The target was a RAMA domain-containing protein from Bacillales, possibly a single domain of it.

Target sequence: MDKSLSLTVKRSKGGTRRTLPKIDAMLDWGVVKEGDIIVAKDRGNEGVLQANGNILADDKELSLQAWLKEIYGWSSVQTYVFAIHKQSGKSLSAIREEYMEHQAKDVSNNL

Starting minibinder: QYPFDDDSEENERRFNELIRLVVKNGGSIASLPEEIARLAREKGYDEEFYYEFAKKNPEQMEILFRDYLGL

Folding the sequences together gives this model.
Amino acid sequence: MDKSLSLTVKRSKGGTRRTLPKIDAMLDWGVVKEGDIIVAKDRGNEGVLQANGNILADDKELSLQAWLKEIYGWSSVQTYVFAIHKQSGKSLSAIREEYMEHQAKDVSNNL
Amino acid sequence: QYPFDDDSEENERRFNELIRLVVKNGGSIASLPEEIARLAREKGYDEEFYYEFAKKNPEQMEILFRDYLGL
């Protein structure tokens, strides 16, 4: 029974947006930039990250998710896990997680 | 398919965690959906969601599993 006994998971379900930050936020943070190369995990297809967060590949511009779905032929994809930032060799998911962890420490240190 | 929820990207992170645990525990690709479901239950995650995603996305799971095996 434990923690799940009460309201379990979260004390409050207040905010209407509880998703992780997306590519637009990552561009705002500066952890990725327009012109960076994104590589499809395991497949190696490359595209160029645009300022609006889309991927330009083969003279076609698609959202990050649509681009990956087209490559794999899947109806569902873990977009940020399968998008690899070529320069760093890390997935967009890993880059986002590292930034968010670093941001939390900076707030703590800047008390 | 699966309805989006408030923390769908957090579910990506949880999948990474669960798959890594299956690899660490010596699990196999053949039993991956069952192992993920069991571990999700142990962590208080939505067992059915993780089981169904893994069952319905076998190629995606295989790629992730093989990637973690290289560690």
């Amino acid at each position: 029974m434990d923690k799940s006994l009460s309201l379990t998971v979260k004390r409050s379900k207040g905010g209407t947006r509880r998703t992780l930050p997306k590519i637009d936020a990552m561009l705002d943070w500066g952890v990725v930039k327009e012109g960076d190369i994104i590589v499809a995990k395991d497949r190696g297809n490359e595209g160029v990250l645009q300022a609006n967060g889309n991927i330009l590949a083969d003279d076609k511009e698609l959202s990050l998710q649509a681009w990956l779905k087209e490559i794999y032929g899947w109806s569902s994809v873990q977009t940020y896990v399968f998008a690899i930032h070529k320069q760093s060799g890390k997935s967009l998911s890993a880059i986002r997680e590292e930034y968010m962890e670093h941001q939390a420490k900076d707030v703590s240190n800047n008390l | 398919q699966y309805p989006f929820d408030d923390d769908s990207e957090e579910n990506e992170r949880r999948f990474n965690e669960l798959i890594r645990l299956v690899v660490k525990n010596g699990g196999s690709i053949a039993s991956l959906p069952e192992e993920i479901a069991r571990l999700a239950r142990e962590k208080g995650y939505d067992e059915e969601f993780y089981y169904e995603f893994a069952k319905k996305n076998p190629e995606q799971m295989e790629i992730l599993f093989r990637d973690y095996l290289g560690l």

Every structure here was modelled, and every statement about binding is a prediction drawn from those models rather than a measurement.

Binding after F15→M, in the binder's first helix, was predicted to be stronger. Both side chains only grazed target Q78, but the pose shifted: binder N16 gained a hydrogen bond to Q78, while binder E12 lost its salt bridge to target R96. Any benefit of the slimmer methionine was probably indirect. This mutant became the incumbent, the design to beat.

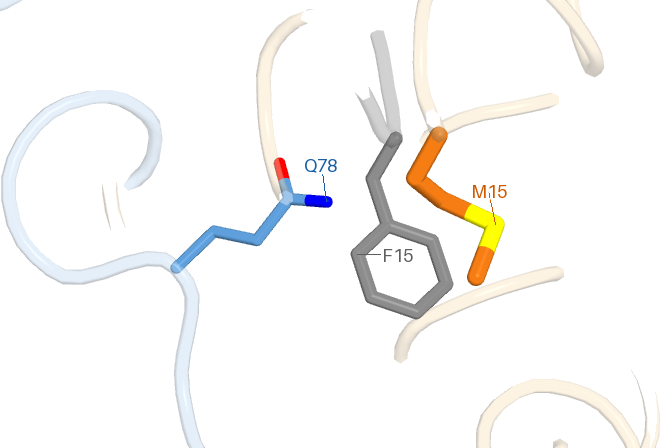
F15→M beside target Q78, with the old side chain in gray, the new one in orange and target residues in blue. Throughout, dashed lines are the polar contacts of just the one model drawn; the text counts only contacts that most of the models share.

Q60→A, in the fourth helix, impaired predicted binding and left no reliable pose. The glutamine had lain against target W74, V77 and F82 while hydrogen bonding to the backbone of S76 and Q78. A methyl group can neither fill that space nor make those bonds, which likely explained the loss. Q60 stayed.

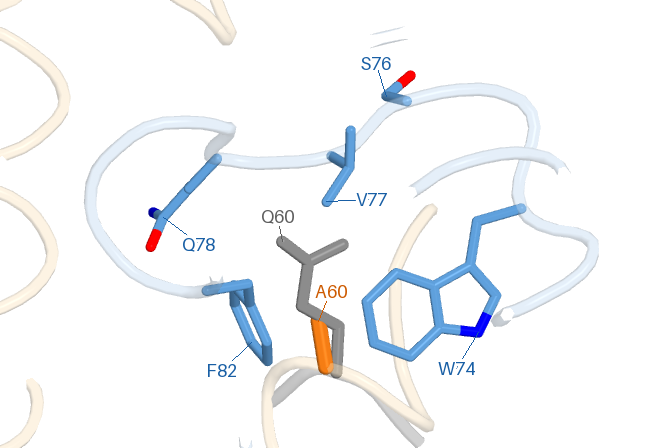
Q60→A with target W74, S76, V77, Q78 and F82.

For E9→D, in the first helix, the computed call was far better. Glutamate had merely rested on target L20. Aspartate packed against T19 and L20, hydrogen bonded to the L20 backbone and formed a salt bridge with K22. The pose also moved, bringing binder L64 against target Q78. One methylene fewer apparently put the same charge where this target loop could use it, and the substitution was kept.

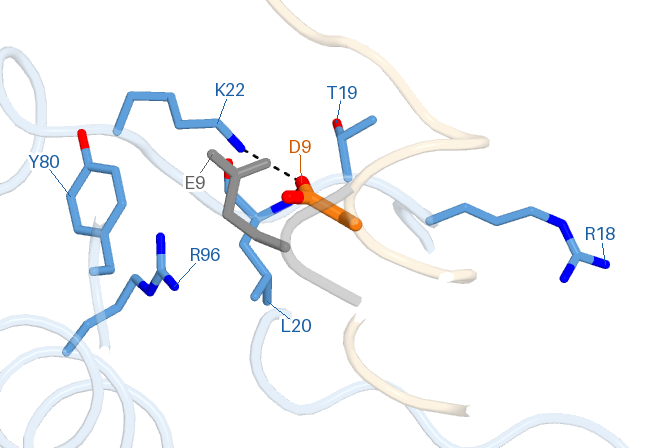
E9→D with target R18, T19, L20, K22, Y80 and R96.

After P3→F, D6→N, F53→Q and I63→E together, modelled binding was far weaker, with no dependable pose. Binder P3 had made no lasting contact, D6 had leaned on target R18 and T19, and F53 had brushed S76. I63 had packed against target K41, D42 and F82, so a carboxylate there may have been unwelcome between an acid and an aromatic ring. The blame could not be divided, and the incumbent stood.

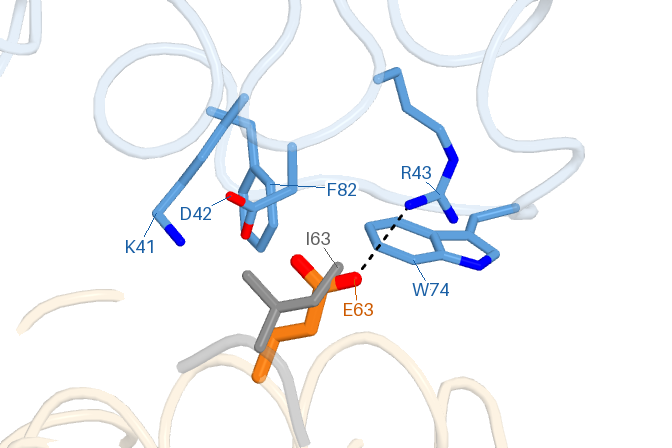
I63→E with target K41, D42, R43, W74 and F82.

E12→Q, in the first helix, sharply impaired predicted binding. The substitution removed a charge while preserving shape, and glutamine packed on target Q78 just as glutamate had. The pose shifted, but the contacts did not explain so large a drop. The mutant was set aside.

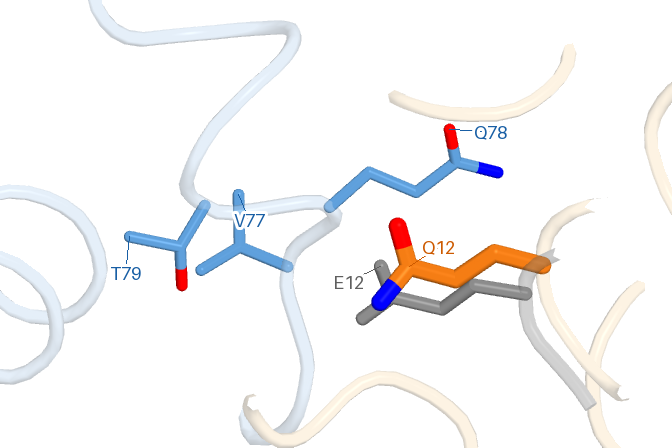
E12→Q with target V77, Q78 and T79.

For E12→Q paired with N57→H, the prediction was far worse. Q12 again lay on target Q78, and H57, in the loop before the fourth helix, skimmed W74, S75 and S76, where asparagine had skimmed only S76. In the shifted pose, binder D9 lost its bonds to target K22 and the L20 backbone. Since E12→Q had done badly alone, the histidine could not be faulted, and neither was kept.

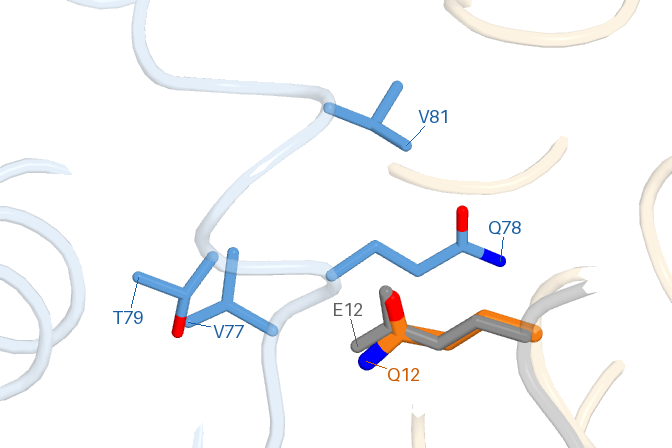
E12→Q with target V77, Q78, T79 and V81, the old binder laid onto the new pose.

Binding after D6→E and N57→H was computed to be stronger. Position 6, in the binder's N-terminal loop, left target R18 and T19 and came lightly against S75 and S76. H57 now packed properly on S76, and the adjusted pose let binder K56 hydrogen bond to S75. Closer engagement of these serines may have helped, though neither substitution was tested alone. Both entered the incumbent.

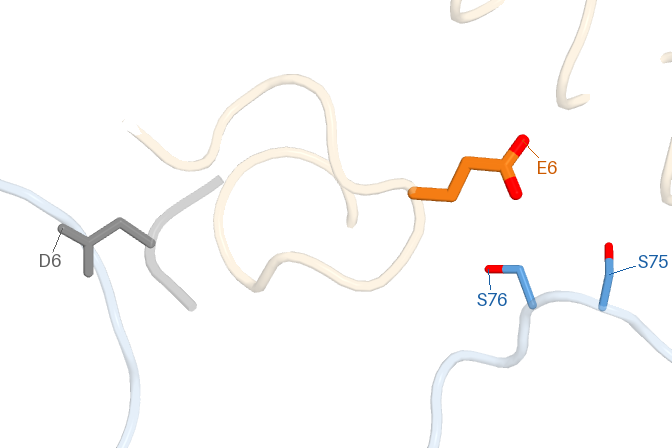
D6→E with target S75 and S76, the old binder laid onto the new pose.

The combination of D9→Q, E12→S, E59→W and I63→H greatly impaired modelled binding, and no convincing pose emerged. It removed the charges with which binder D9 and E59 had paired with target K22 and R43. It also shortened the side chain lying on Q78 and put a polar ring where isoleucine had met F82. Any of these could have mattered, and the mutant was dropped.

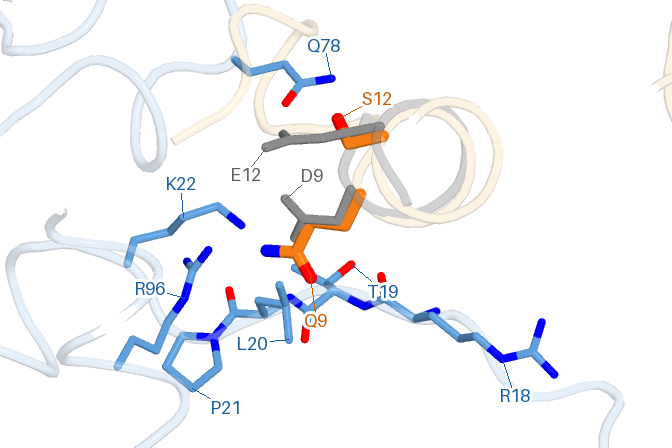
D9→Q and E12→S with target R18, T19, L20, P21, K22, Q78 and R96, the mutant laid onto the earlier design's pose.

For D9→E with H57→Y, the computed verdict was far worse. Tyrosine made more contact than histidine had, packing on target W74 and S76 and hydrogen bonding to S75. Glutamate at 9, however, kept only its packing on L20. As the pose moved, binder K56 also let go of target S75, and binder L64 of Q78. The incumbent was unchanged.

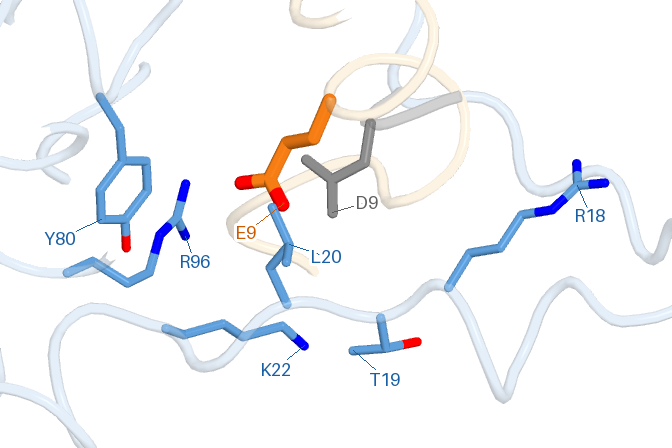
D9→E with target R18, T19, L20, K22, Y80 and R96.

Binding after D9→E alone was predicted to be far weaker. The T19 contact, the bond to the L20 backbone and the K22 salt bridge all vanished, and new packing of binder I63 on target W74 did not compensate. Charge was evidently not enough without the right reach. This substitution could have accounted for the previous result by itself, leaving the tyrosine's effect unknown. D9 stayed.

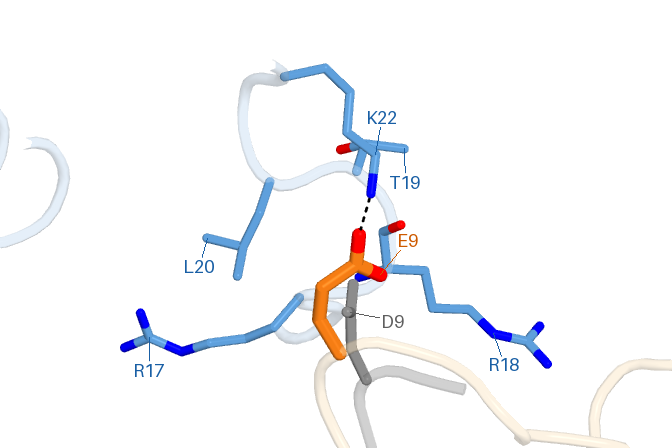
D9→E with target R17, R18, T19, L20 and K22.

Together, D7→E, E12→D, K56→R and E59→L badly impaired predicted binding. In the N-terminal loop, D7 had formed a salt bridge with target K69 and had packed against and hydrogen bonded to S76, whereas glutamate held no stable contact. R56 lost the bond to target S75, and L59 still lay on W74 but could not pair with R43. D12 remained on Q78, while binder D9 slipped off T19. The lost polar contacts plausibly added up, and nothing was carried forward.

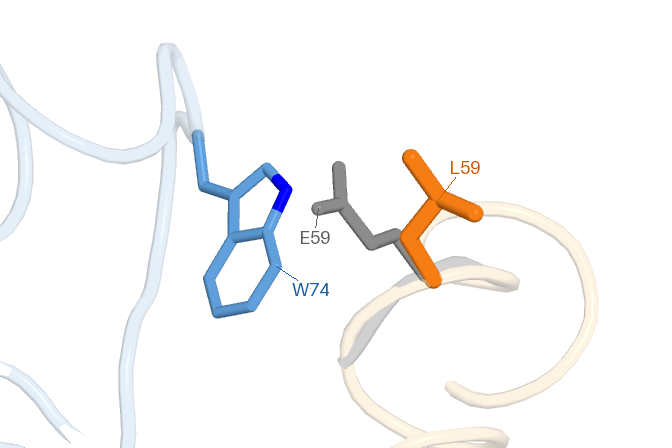
E59→L with target W74, the old binder laid onto the new pose.

For E6→I with L64→I, the modelled call was far worse. I6 packed on target S76 and V77, while I64, in the fourth helix, kept F82 but traded Q78 for V81. The shifted pose let binder D7 hydrogen bond to target Q65 and binder D67 pack on K41, but pulled K56 and H57 off the target serines. Branching close to the backbone may have fitted poorly at 64, though the two effects could not be separated. Both were discarded.

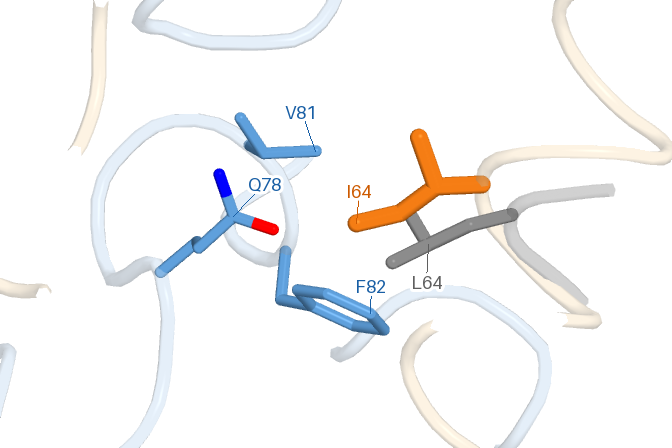
L64→I with target Q78, V81 and F82.

After D9→Y, E12→L, F53→Y and L64→N, computed binding was far weaker, and the binder could not be placed reliably. Tyrosine at 9 could not reproduce the salt bridge to target K22, and asparagine at 64 offered F82 an amide in place of a hydrocarbon. Both were plausible culprits, but the side chains resting on target Q78 and S76, at 12 and 53, had changed too. The incumbent remained.

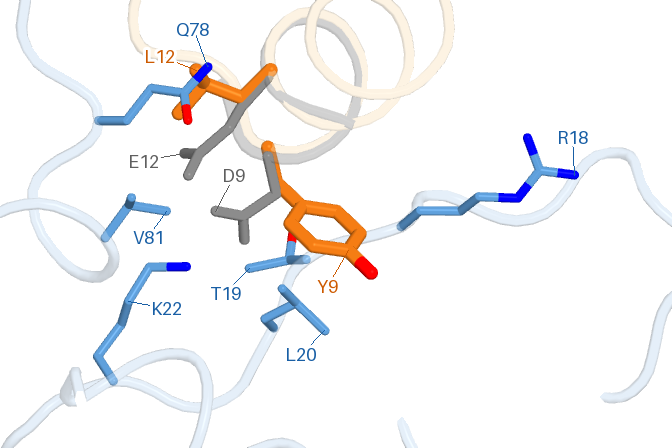
D9→Y and E12→L with target R18, T19, L20, K22, Q78 and V81, the mutant laid onto the earlier design's pose.

F4→L with L69→A improved predicted binding. Neither position, one in the N-terminal loop and the other in the fourth helix, touched the target consistently before or after, so the contacts offered no explanation. This mutant became the incumbent.

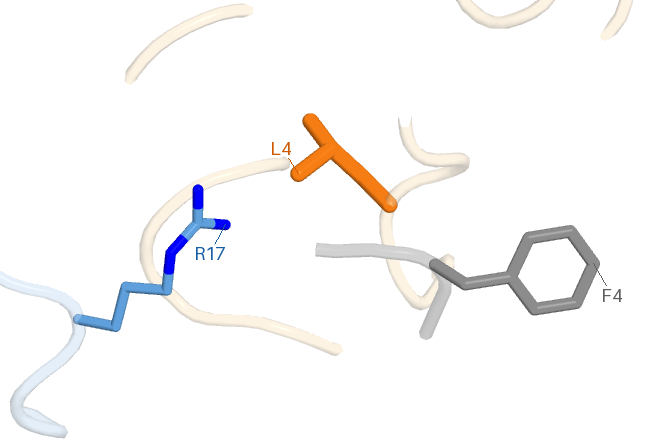
F4→L with target R17.

For D7→E with L64→V, the prediction was far worse. E7 abandoned target K69 and S76 and only brushed Q65, T79 and Y80, while the shorter valine kept F82 but lost Q78. The pose shifted so that binder E10 and N11 met target T16, and the E10 backbone bonded to that of R18. Meanwhile binder E6 lost its backbone bond to S76, and D9 came away from L20. The new contacts seemed a poor exchange for the old, and neither substitution was kept.

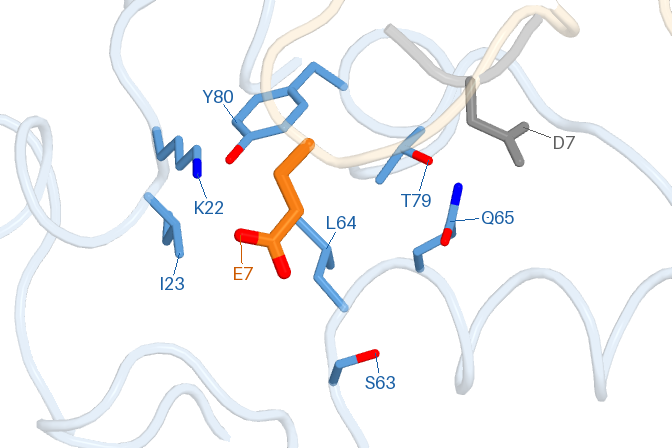
D7→E with target K22, I23, S63, L64, Q65, T79 and Y80, the old binder laid onto the new pose.

Binding after L4→I, F53→L, Q60→H and L64→Y was modelled as far weaker, with no trustworthy pose. Binder L4 had made no regular contact and F53 had lain on target S76, but Q60 and L64 had both packed against F82. Rings at those positions may have crowded the site, and histidine would struggle to copy glutamine's bonds to the target backbone. No single cause could be identified, and the incumbent held.

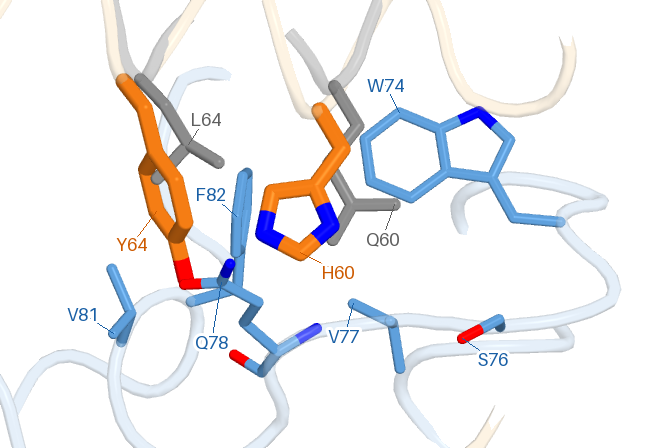
Q60→H and L64→Y with target W74, S76, V77, Q78, V81 and F82, the mutant laid onto the earlier design's pose.

E12→Q, F53→A, E62→A and G70→A together improved predicted binding. Q12 still packed on target Q78 and now also hydrogen bonded to the V77 backbone. A53, in the third helix, gave up the S76 contact, and positions 62 and 70 remained without steady contacts. Binder K56 lost its bond to S75, and binder R66 came near the like charge of target K41. The new hydrogen bond may have helped, but E12→Q had fared very badly on an earlier background and could not take the credit alone. All four were kept.

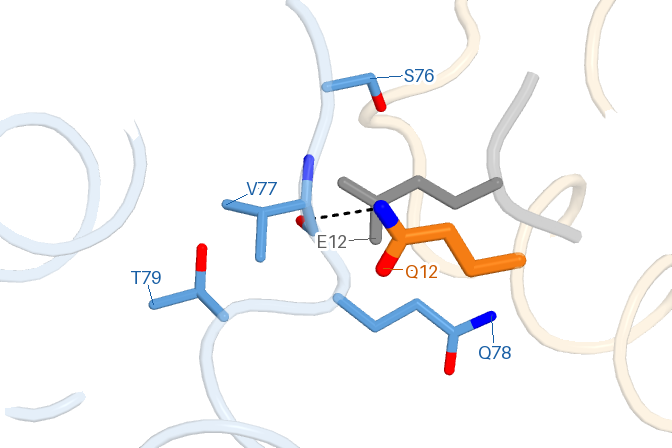
E12→Q with target S76, V77, Q78 and T79.

That mutant was the best overall, with a confidently modelled interface and far better predicted binding than the start. It carried F4→L, D6→E, E9→D, E12→Q, F15→M, F53→A, N57→H, E62→A, L69→A and G70→A.

Final sequence: QYPLDEDSDENQRRMNELIRLVVKNGGSIASLPEEIARLAREKGYDEEFYYEAAKKHPEQMAILFRDYAAL

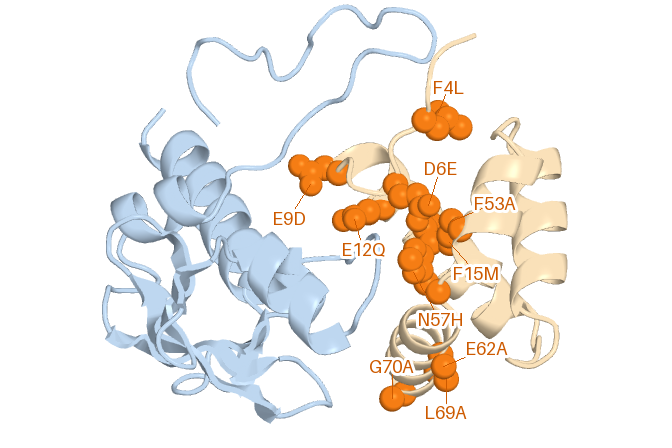
The final complex, with the target in pale blue, the binder in pale orange and side chains that differ from the start as orange spheres.

The predictions favored a binder that gripped the target's W74–Q78 loop and neighbouring F82, with acids meeting the basic residues nearby. The clearest preferences were aspartate at binder position 9, reaching target K22 and the L20 backbone, and glutamine at 60, packing on W74, V77 and F82 while bonding to the loop's backbone. Aspartate at 7 for target K69 and S76, glutamate at 59 for R43, and the aliphatic I63 and L64 against F82 also looked worth preserving, although they were only changed in combinations. Binder E6 and H57 covered target S76, Q12 and N16 engaged V77 and Q78, and R66 and D67 paired with D42 and K41.

The models argued against lengthening D9 or truncating Q60 and, less directly, against lengthening D7, neutralising E59, putting polar residues at 63 or replacing L64. Aromatic bulk at 53 appeared dispensable, and the value of glutamine at 12 seemed to depend on the rest of the binder. Above all, the predictions favored side chains of the right length, and gave little reward for new contacts that displaced established ones.